Substitutions at the interface of a nanobody and a DUF3828 protein

The surface covered by the nanobody comprised part of a helix and several loop segments, where acidic side chains lay among hydrophobic ones. It belonged to a DUF3828 domain-containing protein from Weeksellaceae. Binding was never measured, and all structures and outcomes described here were computed predictions.

Target sequence: MKKFILPVILLSFVTSCNSNNSSSSSTENKVENEVKDSVKPSDVNYNVALDFMNNYVDYIMDTIGKINQDEYNKQNELLTQSFKDRYKFVQDSAYKVEPEVGLDFDPIVDGQDFPDKGFKIKSIDKATGLVTLQGIDWQDFEVILKVVNENNKSLVNGSGIINIPTDKQAKR

Starting nanobody sequence: QLQLVESGGGLVQAGGSMRLSCAASGSTFTDAMGWHRQAPGKQRELVAAIIGSRTNYDDSVKGRFTISRDNTKNTVYLQMNSLKVEDTAVYYCARWSPLPPQKVYWGQGTQVTVSS

Folding the sequences together gives this model.
């Protein structure tokens, strides 16, 4: 029996992302606050979570000629830089602990299996930016994503275990 | 234990057709199955894969090869049409999970030789 070429990484830990950004940097100039008020949470497009995840399912299932995960993440215009950096950190850390196998699950879908028909939105928590997706044909399979607004663009900042607080991750 | 039993292969003239079969035990709905090939002195390369209802092909075989699955028999087929001399290789049936922990189970291989 021949082994997989791809490494399997044992998860050493997943530190909860501090989305508690109580930024106190607004002490200088408040004249431009009116411009900032044009970018409010109600304008966030939460469908980017669904678009990202269903494109990711397609990427998982497109096994021939597909680019490696790091390149896929780099090219993905729906992801924040924080997502890309955290994903790399999680994978690199797991590979250090278990060089031959790394993580033994996919950190983005948070699982060893996935809904191959894709996902639909179950719920959106606009106060936190957390989006719960569920499998179309596997409704008990849920995954939590985080959507943020960055430079007037709605982007995915977290998925599965990436940048999702441990207590907010889907139960397995 | 999981077993992969390949059938088909042999000698065929360029422009001809051939069908490979691979019967597997214990396949799940989300397990990937497909064929890799290895020409003399080359690395084994994935040629065609099927996951659930989704199919994938290497660019060199698109439009000529068709992979299909009969779930009632746990059998995957590779229909190879318009064969070229460069398709000559040992073809290996494989089964794997697309997600970690990824394991690959290989068949014994079957020779396909395309003569000009």
């Amino acid at each position: 029996m021949k082994k997989f070429i791809l490494p399997v990484i044992l998860l050493s830990f997943v530190t909860s992302c501090n989305s508690n950004n109580s930024s106190s940097s607004s002490t200088e100039n408040k004249v431009e606050n009116e411009v900032k008020d044009s970018v409010k949470p109600s304008d966030v497009n939460y469908n980017v979570a669904l678009d990202f995840m269903n494109n990711y399912v397609d990427y998982i299932m497109d096994t021939i000629g597909k680019i490696n995960q790091d390149e896929y993440n780099k090219q993905n215009e729906l992801l924040t830089q924080s997502f890309k950096d955290r994903y790399k950190f999680v994978q690199d850390s797991a590979y250090k602990v278990e060089p031959e196998v790394g993580l033994d699950f996919d950190p983005i879908v948070d699982g060893q299996d996935f809904p191959d028909k894709g996902f639909k939105i179950k719920s959106i928590d606009k106060a936190t930016g957390l989006v719960t997706l569920q499998g179309i044909d596997w409704q008990d399979f849920e995954v939590i994503l985080k959507v943020v607004n960055e430079n007037n663009k709605s982007l995915v900042n977290g998925s599965g275990i990436i940048n999702i607080p441990t207590d907010k991750q889907a139960k397995r | 234990q999981l077993q992969l039993v390949e059938s088909g292969g042999g000698l065929v003239q360029a422009g001809g057709s051939m069908r490979l079969s691979c019967a597997a035990s214990g396949s799940t709905f989300t397990d990937a199955m497909g064929w890799h090939r290895q020409a003399p002195g080359k690395q084994r390369e994935l040629v065609a894969a099927i996951i659930g209802s989704r199919t994938n092909y290497d660019d060199s075989v698109k439009g000529r090869f068709t992979i299909s699955r009969d779930n009632t028999k746990n059998t995957v087929y590779l229909q190879m049409n318009s064969l070229k001399v460069e398709d000559t290789a040992v073809y290996y049936c494989a089964r794997w999970s697309p997600l970690p922990p990824q394991k690959v189970y290989w068949g014994q291989g079957t020779q396909v030789t395309v003569s000009s």

Residues were numbered sequentially along each chain, without an antibody scheme. In the starting model, the binder's CDR2 lay against target D58, M61, T63 and I64, while CDR3 covered target I60, D104 to D106 and Q112 to F114. Binder T30 in CDR1 hydrogen-bonded to target D113, and framework L46 rested on target T63 and I64. Each trial was made on, and compared with, the best design so far, called the reference.

The first trial combined L99→S, P100→R, P101→L and Y105→I in CDR3. Binder L99 had touched target I60, D106, Q112, D113 and F114, and the prolines had together covered target D104 to D106 and Q112, whereas Y105 had no consistent partner. Predicted binding was reduced. The variant could not be placed reliably, possibly because the loop had lost nonpolar packing and rigidity, but no single substitution could be blamed.

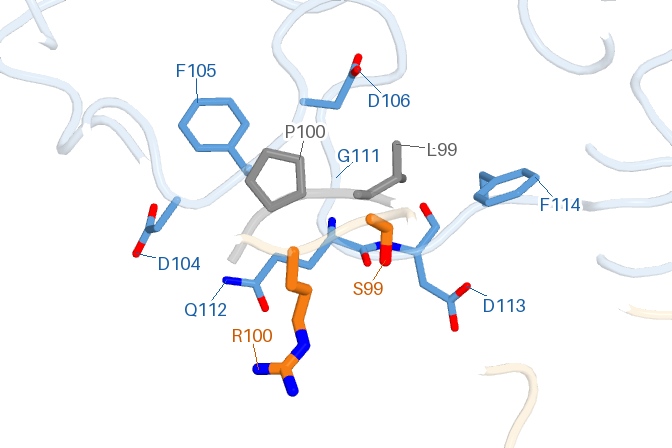
L99→S and P100→R overlaid on the reference pose, with old side chains gray, new ones orange and target residues, including D104 to D106 and F114, blue. Throughout, dashed lines are the polar contacts of just the one model drawn; the text goes by what most predictions agree on, which may be fewer bonds.

R54→I replaced a CDR2 arginine that lay against target D58 and M61 and formed a salt bridge with the former. The variant came out behind in the prediction. Its position on the target was uncertain, and the loss of a positive charge beside an acidic residue was the likely cause.

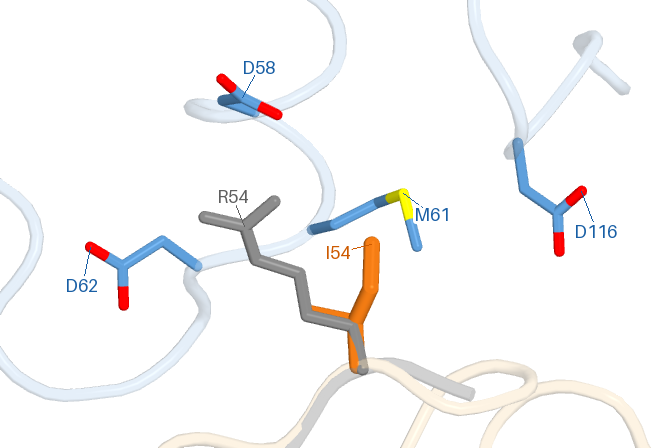
R54→I overlaid on the reference pose near target D58, M61 and D62.

V104→D altered a CDR3 residue with no persistent target contact. This design was expected to be a weaker binder. No dependable binding geometry emerged, and the contacts offered no explanation.

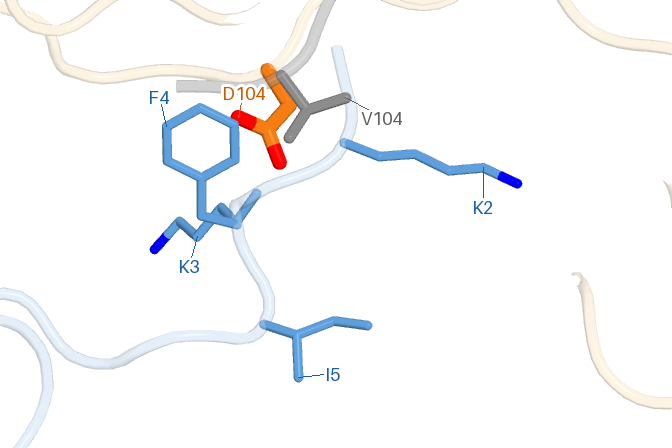
V104→D overlaid on the reference pose, with target K2, K3, F4 and I5.

S53→D changed a CDR2 serine that likewise lacked a regular partner. Predicted binding improved, and the variant became the reference. The aspartate formed a salt bridge with target K117, while binder R54 gained a hydrogen bond to the backbone of target D58. Although the site was largely acidic, this position apparently benefited from a negative charge because it faced a lysine.

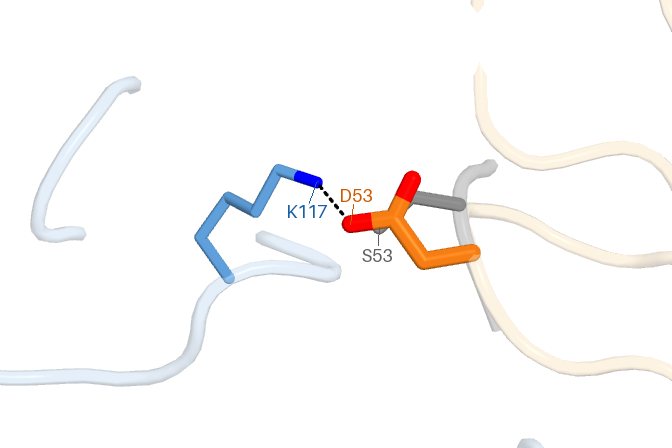
S53→D with target K117.

In CDR3, S97→N replaced a serine that only grazed target Q112. The substitution came out ahead in the prediction and was kept. N97 hydrogen-bonded to the backbone of Q112, and binder R54 added a salt bridge with target D62. The longer amide side chain probably spanned a gap that serine could not.

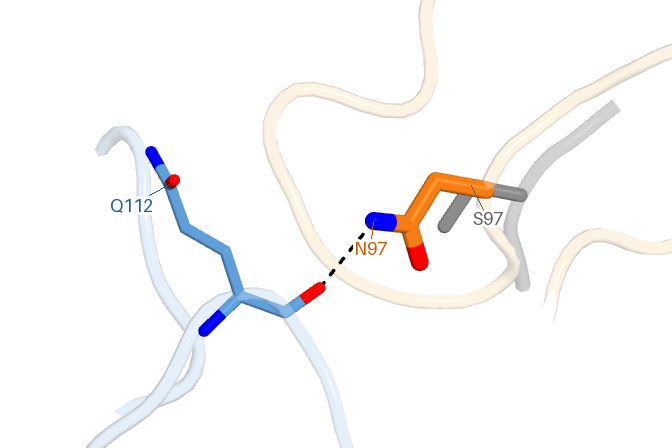
S97→N with target Q112.

W96→Y exchanged the neighbouring tryptophan, which made marginal contact with target T63. Predicted binding was greatly reduced. The nanobody shifted, with Y96 settling on target I64 and G65. Binder L46 and N56 both left target I64, L46 met target K66, and binder R54 lost its backbone hydrogen bond. The tryptophan may therefore have supported the binding orientation despite touching so little.

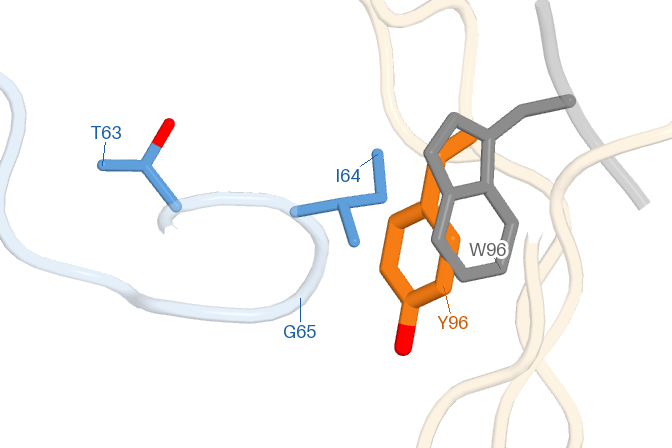
W96→Y with target T63, I64 and G65.

The next trial joined D31→I, I51→V, P100→G and Q102→R. Binder I51 had rested on target M61 and P100 on target D104 to D106, while the other two had no stable contacts. The combination fell far behind in the prediction and yielded no trustworthy pose. Glycine might have loosened CDR3, although its effect was not isolated.

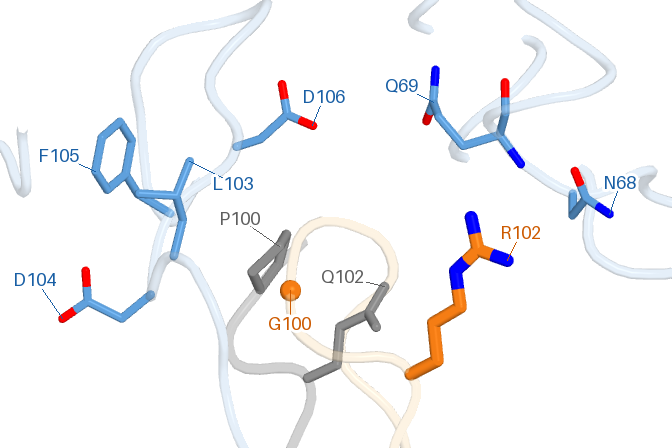
P100→G and Q102→R with target N68, Q69 and L103 to D106.

I51→V was then tried alone, shortening the side chain that met target M61. Predicted binding was essentially unchanged, and the reference retained isoleucine. Valine still reached M61, and binder N56 picked up contact with target D62. This substitution alone was thus unlikely to explain the preceding result.

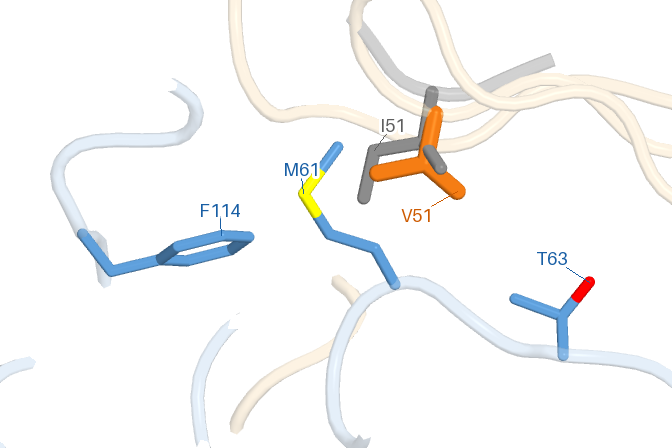
I51→V with target M61, T63 and F114.

R54→K replaced an arginine that by now paired with target D58 and D62, lay against D58 and M61, and hydrogen-bonded to the D58 backbone. The two designs came out about level in the prediction, so arginine stayed. Lysine preserved the hydrogen bond, the M61 contact and the D62 salt bridge, but gave up the bridge and packing with D58. Set beside R54→I, this suggested that positive charge mattered more than the particular group carrying it.

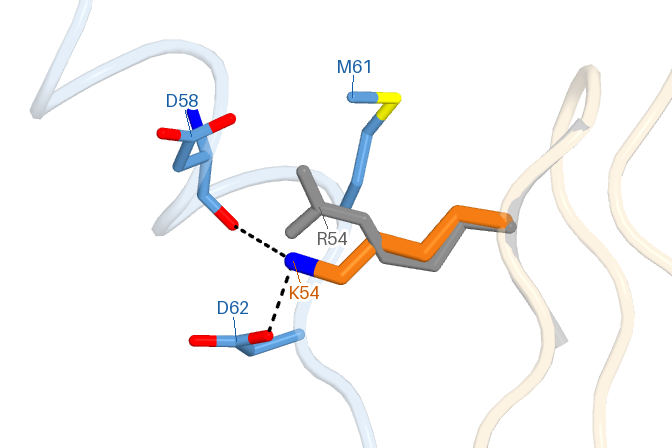
R54→K with target D58, M61 and D62.

P100→Y put an aromatic residue where proline had covered target D104 to D106. A weaker binder was predicted. Tyrosine lay along target L103, D104 and F105 and hydrogen-bonded to their backbone, and binder L46 and L99 gained contacts with target T63 and V109, respectively. However, binder R54 lost its packing and hydrogen bond with target D58 and its bridge to D62. The gains around CDR3 may have come at the expense of CDR2.

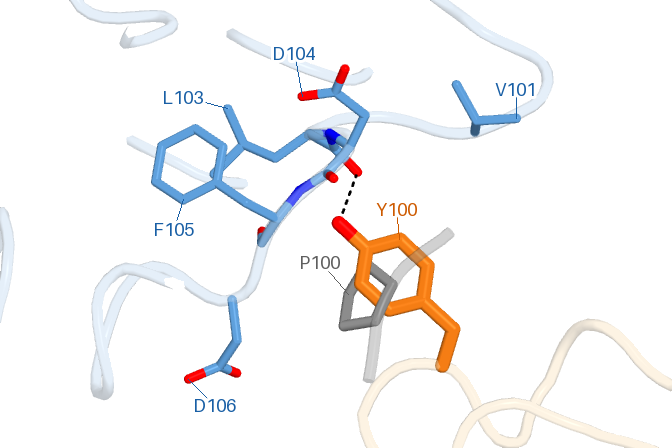
P100→Y with target V101 and L103 to D106.

L99→N changed the leucine lodged among target I60, D106, Q112, D113 and F114. Predicted binding dropped sharply. The variant had no reliable placement, plausibly because a polar amide was a poor partner for hydrophobic I60 and F114.

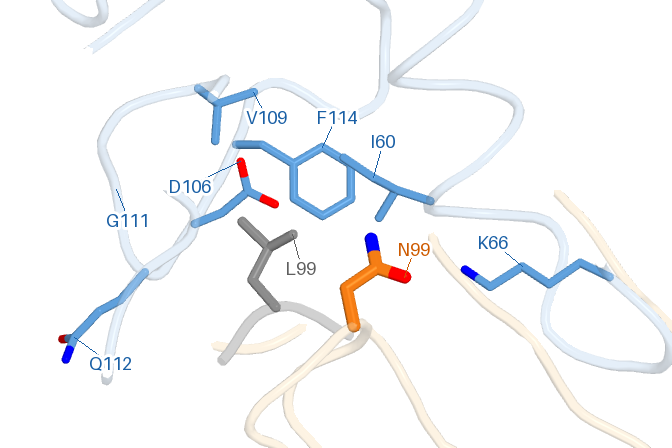
L99→N overlaid on the reference pose near target I60, D106, Q112 and F114.

L99→I presented an isomer of leucine to the same target residues. This variant, too, was expected to bind much more weakly. Isoleucine touched all the same partners, so the contacts did not explain the loss. Hydrophobicity alone seemed insufficient, and branching closer to the backbone may have fitted less well.

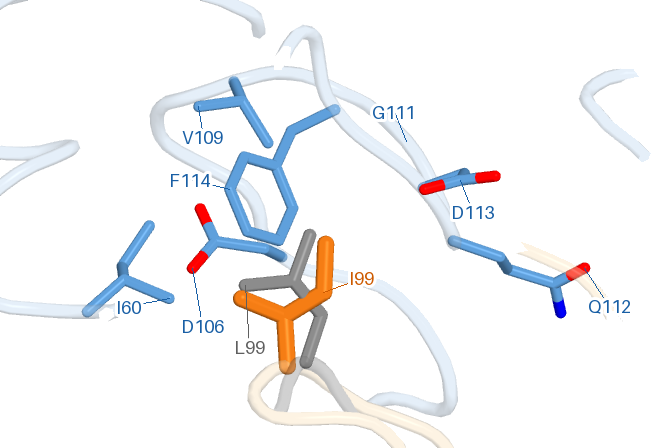
L99→I with target I60, D106 and Q112 to F114.

T55→A trimmed a CDR2 residue that had no lasting contact with the target. The design came out ahead in the prediction and became the reference. Alanine had no steady partner either, but adjacent N56 gained contact with target D62, so the benefit was presumably indirect.

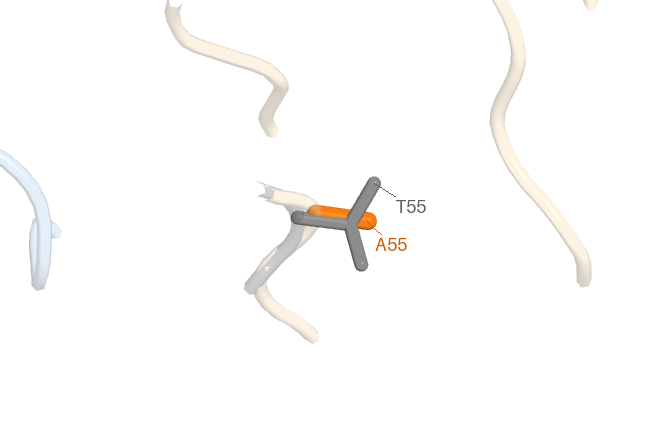
T55→A, with the earlier binder overlaid on the new pose and no target residue close enough to draw.

F29→Y, Y57→L, N97→Q and P100→L were introduced together. Binder F29 and Y57 had brushed target D113 and I64, respectively, N97 had bonded to the backbone of target Q112, and P100 had covered target D104 to D106. Predicted binding improved, and all four were carried forward. Y29 now grazed target D116, L57 and Q97 preserved their predecessors' contacts, and L100 rested on D104 and F105. Binder T30 and N56 gained packing with target D113 and T63, respectively, while binder R54, P98 and P101 lost theirs with target D58, I60 and Q112. No one substitution could be credited, but proline was evidently dispensable at position 100 in this combination.

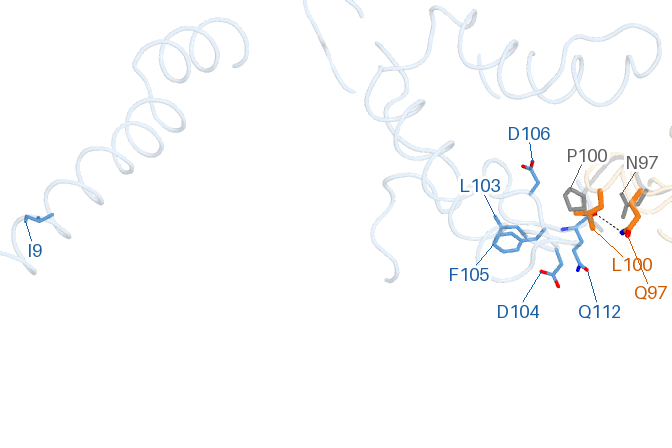
P100→L and N97→Q with target L103 to D106 and Q112.

Another trial combined I51→L, R54→L, D58→T and L99→F. Binder I51 had touched target M61 and T63, R54 had bridged target D58 and D62, the binder's own D58 had skimmed target I64, and L99 had occupied its site by target I60 and F114. The variant came out far behind in the prediction. It could not be positioned with confidence. Losing the charge at position 54 and the leucine at 99 were plausible causes, though their effects were not separated.

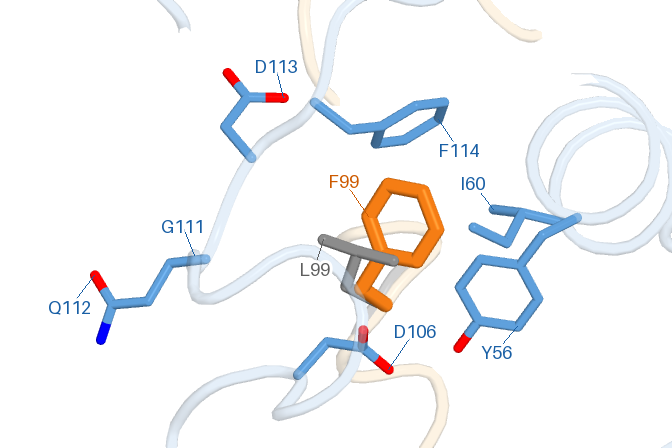
L99→F overlaid on the reference pose near target Y56, I60, D106 and F114.

The best design overall carried F29→Y, S53→D, T55→A, Y57→L, S97→Q and P100→L. Its interface was modelled with confidence, and it was expected to be a much stronger binder than the starting nanobody.

Final sequence: QLQLVESGGGLVQAGGSMRLSCAASGSTYTDAMGWHRQAPGKQRELVAAIIGDRANLDDSVKGRFTISRDNTKNTVYLQMNSLKVEDTAVYYCARWQPLLPQKVYWGQGTQVTVSS

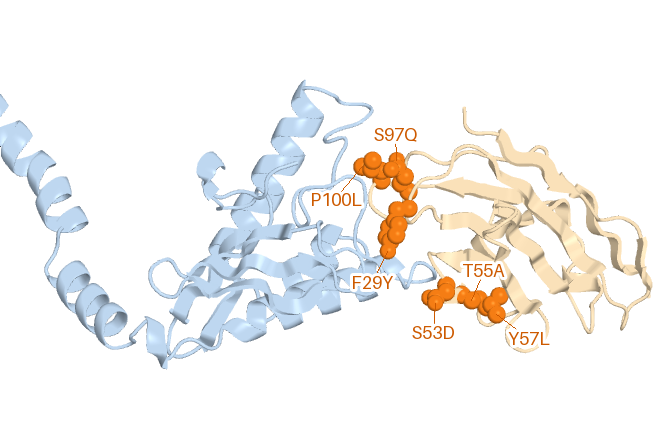
The final complex, with the target pale blue, the binder pale orange and side chains that differ from the start shown as orange spheres.

Taken together, the predictions favored an interface carried by CDR2 and CDR3. In CDR3, they favored leucine at position 99 against target I60 and F114, an amide at 97 reaching the backbone of target Q112, and tryptophan at 96. Position 100 accommodated proline or, alongside other substitutions, leucine over target D104 and F105. In CDR2, they favored an acid at 53 facing target K117, arginine or lysine at 54 facing target D58 and D62, and alanine at 55. Isoleucine or valine served at 51 against target M61, with binder N56 bonding to the nearby target backbone. The changes to avoid, on these predictions, were removing the charge at 54, replacing L99 even with its isomer, placing tyrosine at 96 or 100, and introducing aspartate at binder position 104.